The starting design is an antibody Fv that sits against the strands and loops of the CS1 type fimbrial major subunit, from Gammaproteobacteria.

Target sequence: MIKQWAIAASLGAATLMSSQVFAAREEHEFEISVNIPTLAFYVIPAETDWIHREQRLPWNPHTSTLGGLRKYFDVKHDTSAIEARLESEPYISNGNDAENIYLRVSFNGQELSHDTQPRQVVSAQDAMTGSRVRLDIEPTVPSGGYKPGNFYGNVLLVFSAAAP

Starting design: VH: EVKLEESGGGLVQAGGSMKLSCVASGFIFKNQFMNWVRQSPEKGLEWVAEISTKSQDYATHYAESVKGRFSISRDDSRSTVYLQMNNLRAEDTGIYYCTRQDYALFLALAYWGQGTSVTVSS VL: DIVLTQSPASLAVSPGQRATISCRPSESIDDLLSLLFNWFQQKPGQPPKLLIYAASNLASGVPARFTGSGSGTDFSLNIHPMEEDDIAMYFCQQRYNSRRTFGGGTKLEIK

In silico complex, binder last:
Amino acid sequence: MIKQWAIAASLGAATLMSSQVFAAREEHEFEISVNIPTLAFYVIPAETDWIHREQRLPWNPHTSTLGGLRKYFDVKHDTSAIEARLESEPYISNGNDAENIYLRVSFNGQELSHDTQPRQVVSAQDAMTGSRVRLDIEPTVPSGGYKPGNFYGNVLLVFSAAAP
Amino acid sequence: EVKLEESGGGLVQAGGSMKLSCVASGFIFKNQFMNWVRQSPEKGLEWVAEISTKSQDYATHYAESVKGRFSISRDDSRSTVYLQMNNLRAEDTGIYYCTRQDYALFLALAYWGQGTSVTVSS
Amino acid sequence: DIVLTQSPASLAVSPGQRATISCRPSESIDDLLSLLFNWFQQKPGQPPKLLIYAASNLASGVPARFTGSGSGTDFSLNIHPMEEDDIAMYFCQQRYNSRRTFGGGTKLEIK
């Protein structure tokens, strides 16, 4: 059984952003973290230029809507299905908990949770062969709509091998 | 065993068109990305194009040198990948290989056909 | 696109001695991208054959006298001891954002 380690990076952007931009900009940013790959088990971004930077959800000021984010991953496990869960509840915040924007996170079409058992996201057959799969992150419209301000958060995904 | 067999090469005049085919066997073709790589004495090995699978909406990527002139496509029912080459130039002359990546090898191009020769005359 | 510069373009090595081929990317390759760095051998009249994947791992059937190493902006292929069967062209290759580029190749001969 290959053990899996979660990697989380926090960029401290909130401390730097307090000084420069709050009157003029709305930002909806978060960081995505994944396990360290090995030869026997990996989940790695298909495109590598973004993984080390904060991710931004597109804001449409004409419709007052927040768009989602789609990223592709290459996945492999020599012997087992791949399971996934969230380390914690996925949201972005402007500092006021009542205005949090919660995120719906799906991997390979399977919605992930922080408070249940890991879900199978890649079958054993597809994992043994290797596959490209999609991560989808969609905001959930808050009660009362989106509020102004700069929103920051983290999305921490944990991948593991399915137990025999 | 994995087998990749290219065909369709030959002599063509500059400005002309040609379509290459690669028939695959020994693996589940519809689940694998496919690639074309070409080789000439002057430029060595040059990656040309990649096509993904149905789950990726058959997304394609091209080398800058062929973008807008070449089109990669596939027919999963025939286990065949194609390369349509238009507006051919002398620098497109070379041996064209069909290749497949391997996820166990971190997507390295582990499987190659024998190649089909393309000569573009001026 | 990342340009891969191989050196030398041609190399002659006596049997039993060490051959070293260098490949330098135009930009520094981080640890994640190093997993997508490969070496190929091509003998006359044959398609390329994968030798090394993920910078340092031998492909199936490749003898242990081949060694891949490096990171960042400096990757190398080492062959020791050199054998007559190793006369071939050698190419480095990398993958970035679904695009692949090859080095210009190194011709390896018996001295």
């Amino acid at each position: 059984m290959i053990k899996q380690w979660a990697i989380a990076a926090s960029l401290g952007a909130a401390t730097l952003m307090s000084s420069q931009v709050f009157a003029a900009r709305e930002e909806h940013e978060f960081e995505i973290s994944v396990n360290i790959p090995t030869l026997a088990f990996y989940v790695i971004p298909a495109e590598t230029d973004w993984i080390h930077r904060e991710q931004r959800l597109p804001w449409n000021p004409h419709t007052s809507t927040l768009g989602g984010l789609r990223k592709y991953f290459d996945v492999k496990h020599d012997t087992s299905a791949i399971e996934a869960r969230l380390e914690s509840e996925p949201y972005i915040s402007n500092g006021n908990d009542a205005e949090n924007i919660y995120l719906r996170v799906s991997f390979n079409g399977q919605e992930l949770s922080h408070d249940t058992q890991p879900r199978q996201v890649v079958s054993a057959q597809d994992a043994m062969t290797g596959s490209r799969v999609r991560l989808d992150i969609e905001p959930t419209v808050p009660s009362g709509g989106y509020k102004p301000g700069n929103f920051y958060g983290n999305v921490l995904l944990v991948f593991s091998a399915a137990a025999p | 065993e994995v087998k990749l067999e290219e065909s369709g090469g030959g002599l063509v005049q500059a400005g002309g068109s040609m379509k290459l085919s690669c028939v695959a066997s020994g693996f589940i073709f519809k689940n694998q990305f496919m690639n074309w790589v070409r080789q000439s004495p002057e430029k060595g090995l040059e990656w040309v194009a990649e096509i993904s699978t149905k789950s990726q909406d058959y997304a394609t990527h091209y080398a800058e040198s062929v973008k807008g002139r070449f089109s990669i496509s596939r027919d999963d029912s025939r286990s065949t990948v194609y390369l349509q080459m238009n507006n051919l130039r002398a620098e497109d002359t070379g041996i064209y290989y069909c290749t497949r990546q391997d996820y166990a090898l971190f997507l390295a191009l582990a499987y190659w056909g024998q190649g089909t020769s393309v000569t573009v005359s001026s | 696109d990342i340009v891969l510069t191989q050196s030398p373009a041609s190399l002659a090595v006596s049997p039993g001695q060490r051959a070293t081929i260098s490949c330098r990317p135009s930009e520094s390759i981080d640890d994640l991208l190093s997993l997508l760095f490969n070496w190929f051998q091509q003998k006359p009249g044959q398609p390329p054959k994968l030798l090394i994947y993920a910078a340092s791992n031998l492909a199936s059937g490749v003898p242990a006298r081949f060694t891949g190493s490096g990171s960042g902006t400096d990757f190398s292929l080492n062959i020791h001891p050199m054998e007559e069967d190793d006369i071939a062209m050698y190419f480095c290759q990398q993958r970035y954002n679904s695009r692949r580029t090859f080095g210009g190749g190194t011709k390896l001969e018996i001295k």

Binder residues carry H: for heavy chain or L: for light, and target residues have no prefix. Numbering is sequential along each chain, without an antibody scheme. The heavy loops reach L39, Y42, Y72, D74 and R132, while the light loops meet P37, L39 and the stretch from I44 to D49. Every structure and binding outcome here is computed, not measured.

Q: L:N57 rests against L39. What does the swap L:N57D do?

A: Predicted affinity decreases sharply, and no reliable pose emerges. A charge beside hydrophobic leucine may be costly to bury.

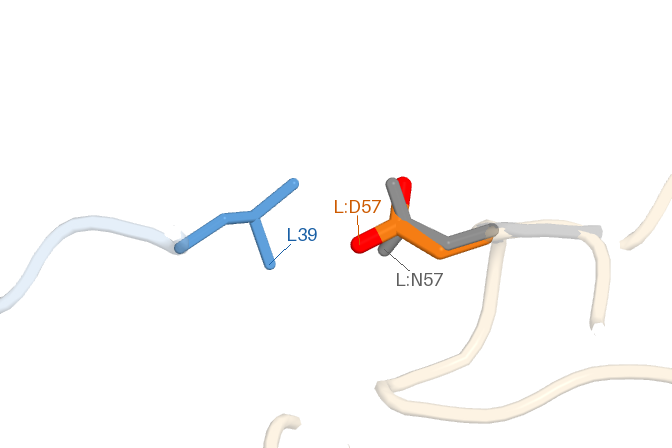
L:N57D near L39, overlaid on the earlier pose, with the old side chain gray, the new orange and the target blue. Here and below, any dashes link polar atoms that lie close in one sampled model; the text goes by what most predictions agree on, which may be fewer bonds.

Q: H:F106 lies against L39 and Y42, and L:N97 hydrogen-bonds to D49 and the T48 backbone. How do H:F106S and L:N97R fare?

A: The pair is predicted to be very damaging, leaving the binder's placement uncertain. Losing either the aromatic packing or the hydrogen bonds could be responsible.

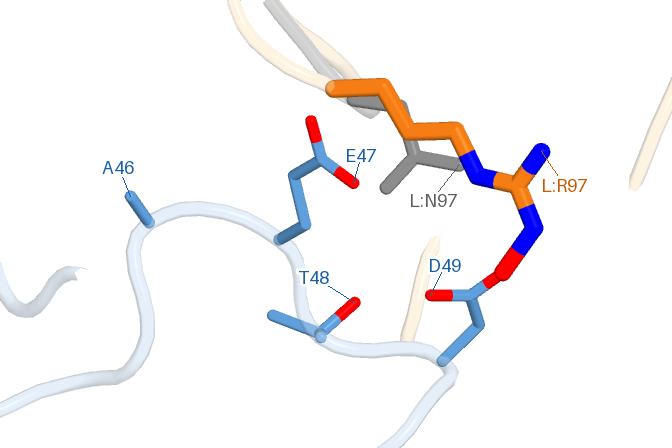
L:N97R beside E47, T48 and D49.

Q: H:L107 touches D74, and L:R95 sits near the similarly charged R132. What about H:L107R with L:R95Y?

A: This variant is expected to be a far weaker binder, with no dependable pose. The charges look favorable on paper, so the earlier contacts offer little explanation.

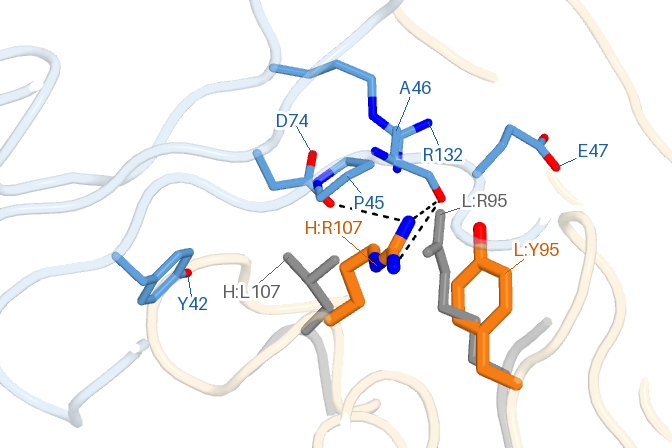
H:L107R and L:R95Y among Y42, A46, D74 and R132.

Q: L:R95 neighbors R132, while L:Y96 grazes T48 and D49. What follows from L:R95D and L:Y96Q?

A: They are predicted to destabilize the complex greatly, and the pose is unresolved. Perhaps aspartate suits the nearby acidic residues poorly, though neither swap is tested alone.

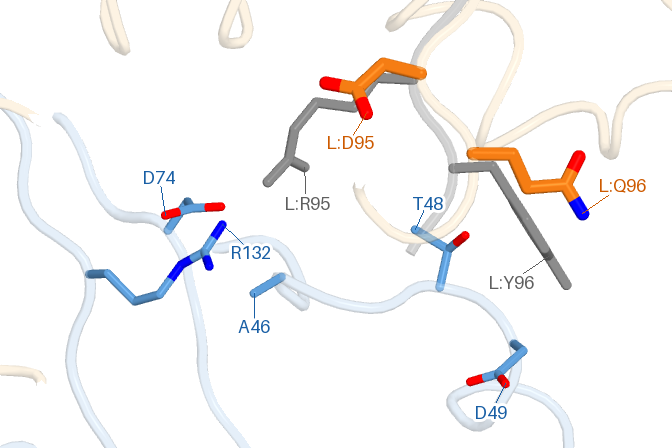
L:R95D and L:Y96Q on the earlier pose, with T48, D49, D74 and R132.

Q: L:L32 contacts I44, P45 and T48, and L:N97 bonds to T48 and D49. What happens with L:L32Y and L:N97L?

A: The pair is predicted to be tolerated, without a gain, and is not kept. Tyrosine meets W5, P37 and I44, while leucine only brushes T48 and D49. New packing may offset the lost hydrogen bonds.

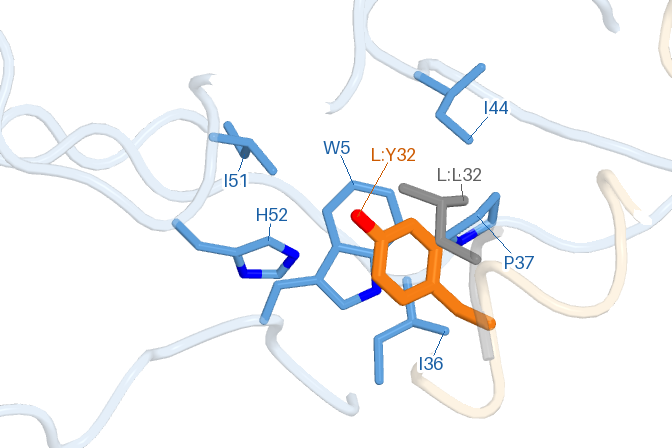
L:L32Y near W5, P37 and I44, with the old binder overlaid on the new pose.

Q: L:N57 touches L39, and L:Y96 skims T48 and D49. How does a trial of L:N57V and L:Y96H turn out?

A: Predicted affinity decreases steeply. There is no trustworthy pose, and these modest earlier contacts do not explain the drop.

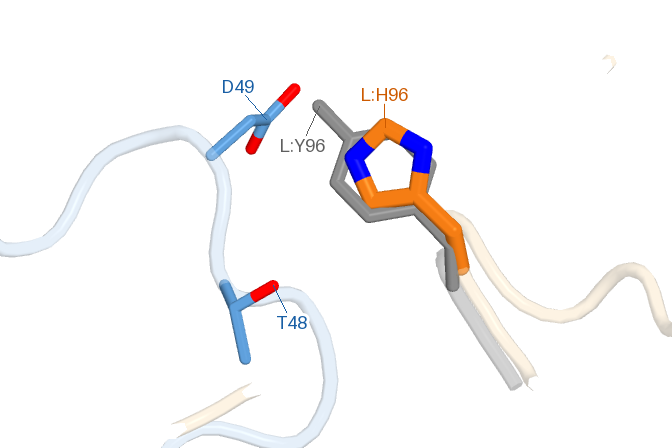
L:Y96H on the earlier pose, beside T48 and D49.

Q: L:N97 and L:S98 hydrogen-bond along E47, T48 and D49. What do L:N97I and L:S98R do?

A: Together they are predicted to be very harmful, and no clear pose remains. A branched side chain beside a long, charged one may fit this loop poorly.

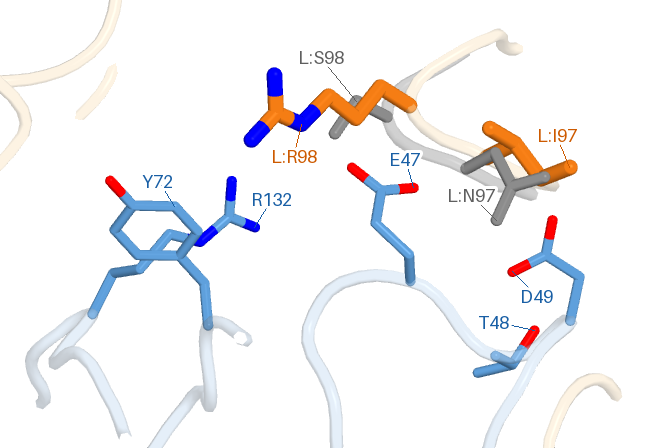
L:N97I and L:S98R on the earlier pose, with E47, T48, D49 and R132.

Q: H:Q101 has no steady contact with the target. Does H:Q101R change anything?

A: Predicted affinity increases greatly, making this the best design so far. Arginine forms a salt bridge with D74, which apparently outweighs its closeness to the positive R132.

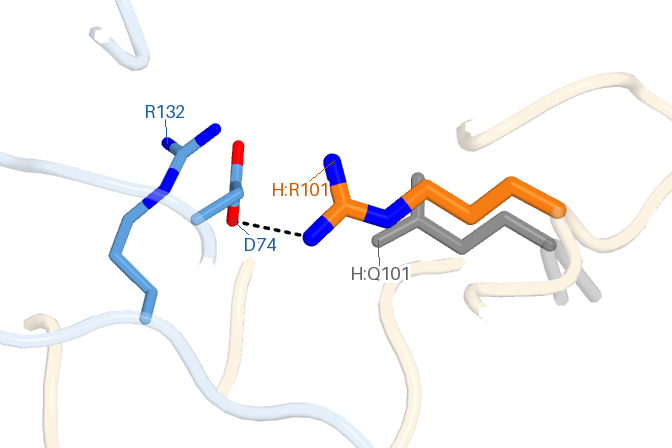
H:Q101R with D74 and R132.

Q: H:F33 leans on R132, and L:Y96 lightly touches T48 and D49. With H:R101 in place, what comes of H:F33L and L:Y96S?

A: The pair is predicted to be advantageous and is carried forward. Leucine still meets R132, and serine grazes T48. Elsewhere, H:Q56 gains a hydrogen bond to R132, framework residue H:H61 gains one to E47, and H:F106 trades T38 for I44. Smaller side chains may let the interface settle.

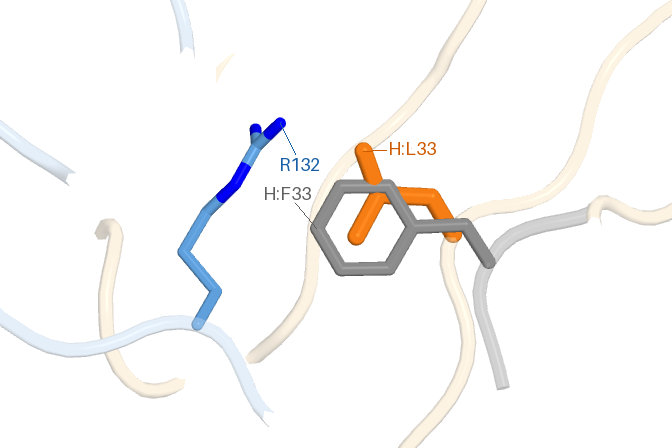
H:F33L beside R132.

Q: H:S55 brushes Y72 and R132, while H:Q56 packs against both and hydrogen-bonds to R132. What about H:S55V with H:Q56E?

A: This is expected to be a stronger binder and becomes the best design so far. Valine nestles against Y72 and V133, and glutamate keeps the Y72 contact while forming a salt bridge with R132. Either or both could contribute.

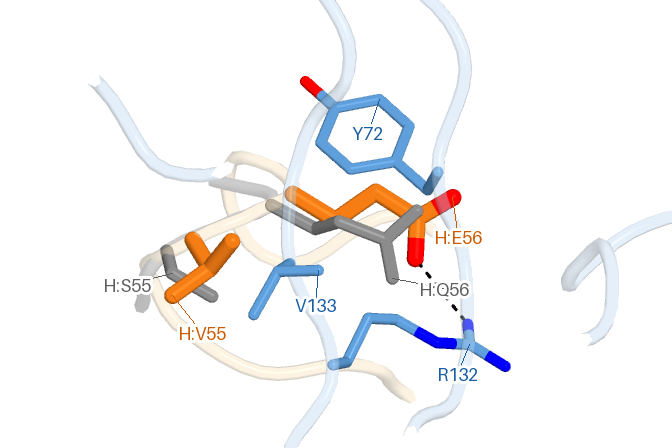
H:S55V and H:Q56E with Y72, R132 and V133.

Q: H:V55 contacts Y72 and V133, and H:L107 now contacts Y42, I44 and D74. How do H:V55L and H:L107W fare?

A: They are predicted to be highly damaging. H:L55 adds contact with R132 and H:F106 regains T38, but tryptophan retains only D74. It may be too bulky to sit against Y42 and I44.

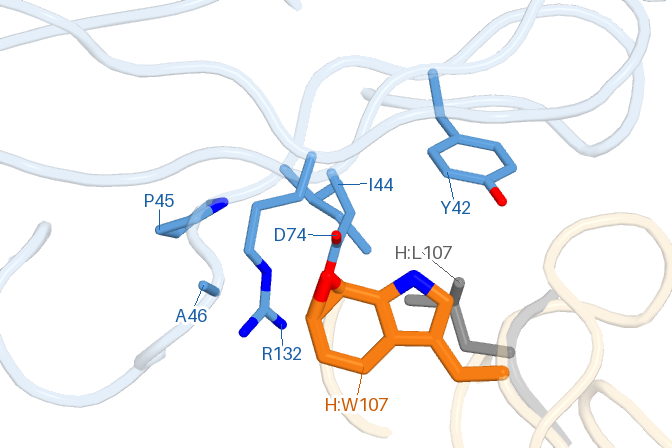
H:L107W among Y42, I44, D74 and R132.

Q: L:D30 just reaches the target's H52, and L:S98 bonds to E47 through both backbone and side chain. What do L:D30S and L:S98N bring?

A: Predicted affinity is about unchanged, and neither is kept. L:S30 has no lasting contact, while asparagine retains a hydrogen bond to E47, which may suffice.

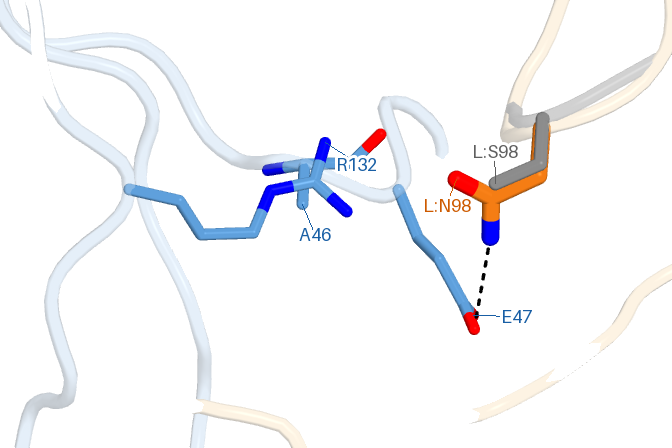
L:S98N near A46, E47 and R132.

Q: H:E56 touches Y72 and pairs with R132. H:Y103 hydrogen-bonds with Y42, D74 and the R132 backbone, and lies against K76, G130 and S131. What happens with H:E56V and H:Y103K?

A: The swaps are predicted to destabilize the complex severely, with no credible pose. Removing both a salt bridge and a well-connected ring probably costs too much.

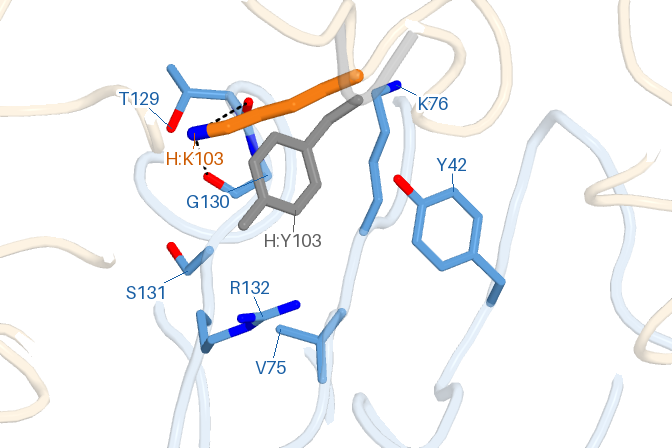
H:Y103K among Y42, K76, G130, S131 and R132.

Q: H:R101 pairs with D74, and L:D30 grazes the target's H52. What is the effect of H:R101N and L:D30P?

A: Predicted affinity decreases. Neither new residue holds a steady contact, H:Y103 loses K76, and H:F106 and H:L107 lose I44, although L:L32 picks up P37. The missing salt bridge is the likely cause, but proline may contribute.

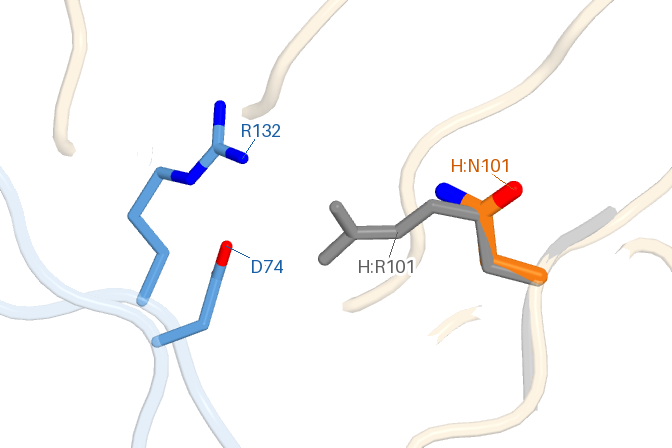
H:R101N with D74 and R132.

Q: H:L33 rests on R132, and H:D57 skims R70. How does a trial of H:L33F and H:D57H go?

A: The result is expected to be a much weaker binder, and its pose is uncertain. Earlier designs accommodate H:F33, so the cause may be the histidine or the ring's altered surroundings.

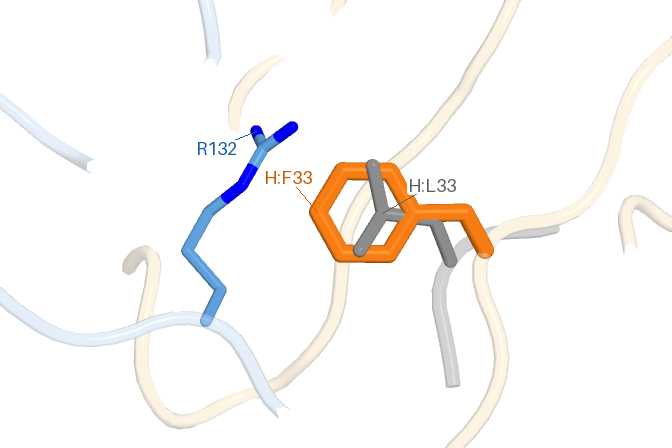
H:L33F beside R132.

Q: H:L107 sits against Y42, I44 and D74. What does H:L107F do alone?

A: It is predicted to be harmful. Phenylalanine keeps those partners, but L:L32 loses I44, L:L33 loses T48 and L:L35 loses P37. The larger ring may nudge the light chain away.

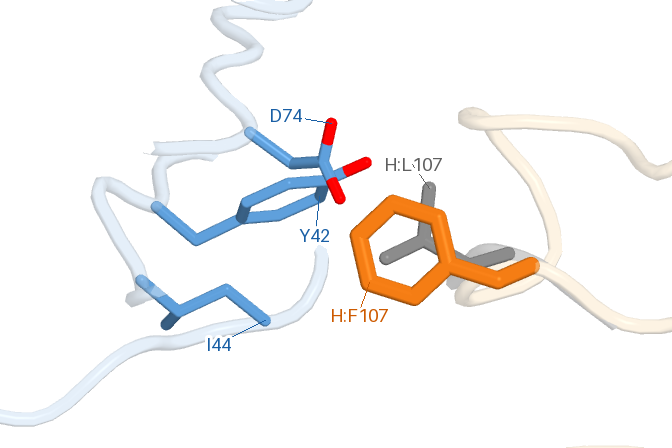
H:L107F with Y42, I44 and D74.

The best design overall carries H:F33L, H:S55V, H:Q56E, H:Q101R and L:Y96S. It has a confidently modelled interface and is expected to be a far stronger binder than the start.

Final design: VH: EVKLEESGGGLVQAGGSMKLSCVASGFIFKNQLMNWVRQSPEKGLEWVAEISTKVEDYATHYAESVKGRFSISRDDSRSTVYLQMNNLRAEDTGIYYCTRRDYALFLALAYWGQGTSVTVSS VL: DIVLTQSPASLAVSPGQRATISCRPSESIDDLLSLLFNWFQQKPGQPPKLLIYAASNLASGVPARFTGSGSGTDFSLNIHPMEEDDIAMYFCQQRSNSRRTFGGGTKLEIK

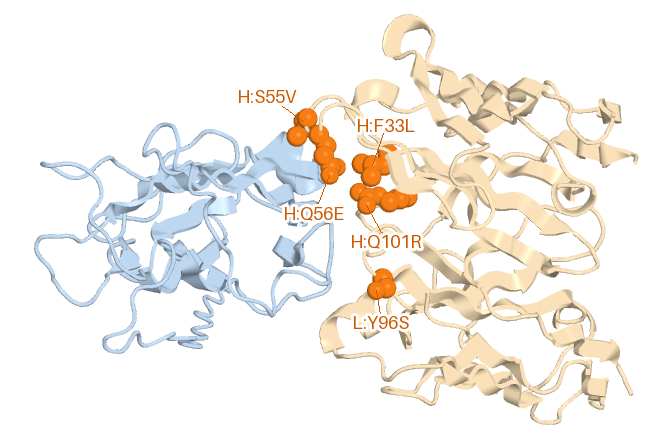
The whole final complex, with the target pale blue, the binder pale orange and the swapped side chains as orange spheres.

So what does this target want? The predictions favor complementary charges at D74 and R132. Arginine at H:101 has the clearest support, coming from a lone swap. Glutamate at H:56 is favored together with valine at H:55, which covers Y72 and V133. The smaller H:L33 and L:S96 are likewise supported only as a pair.

Around these, the predictions favor keeping tyrosine at H:103 for packing and hydrogen bonds, with phenylalanine at H:106 and leucine at H:107 against Y42 and I44. Light-chain leucines cover P37, I44 and T48, and the small, polar L:N97 and L:S98 hold the loop from E47 to D49, with some room for variation.

They argue against aromatic rings at H:107 and aspartate at L:57. On the less direct evidence of paired swaps, also avoid replacing L:R95 or putting arginine at H:107, L:97 or L:98, even though each has an acidic target residue nearby.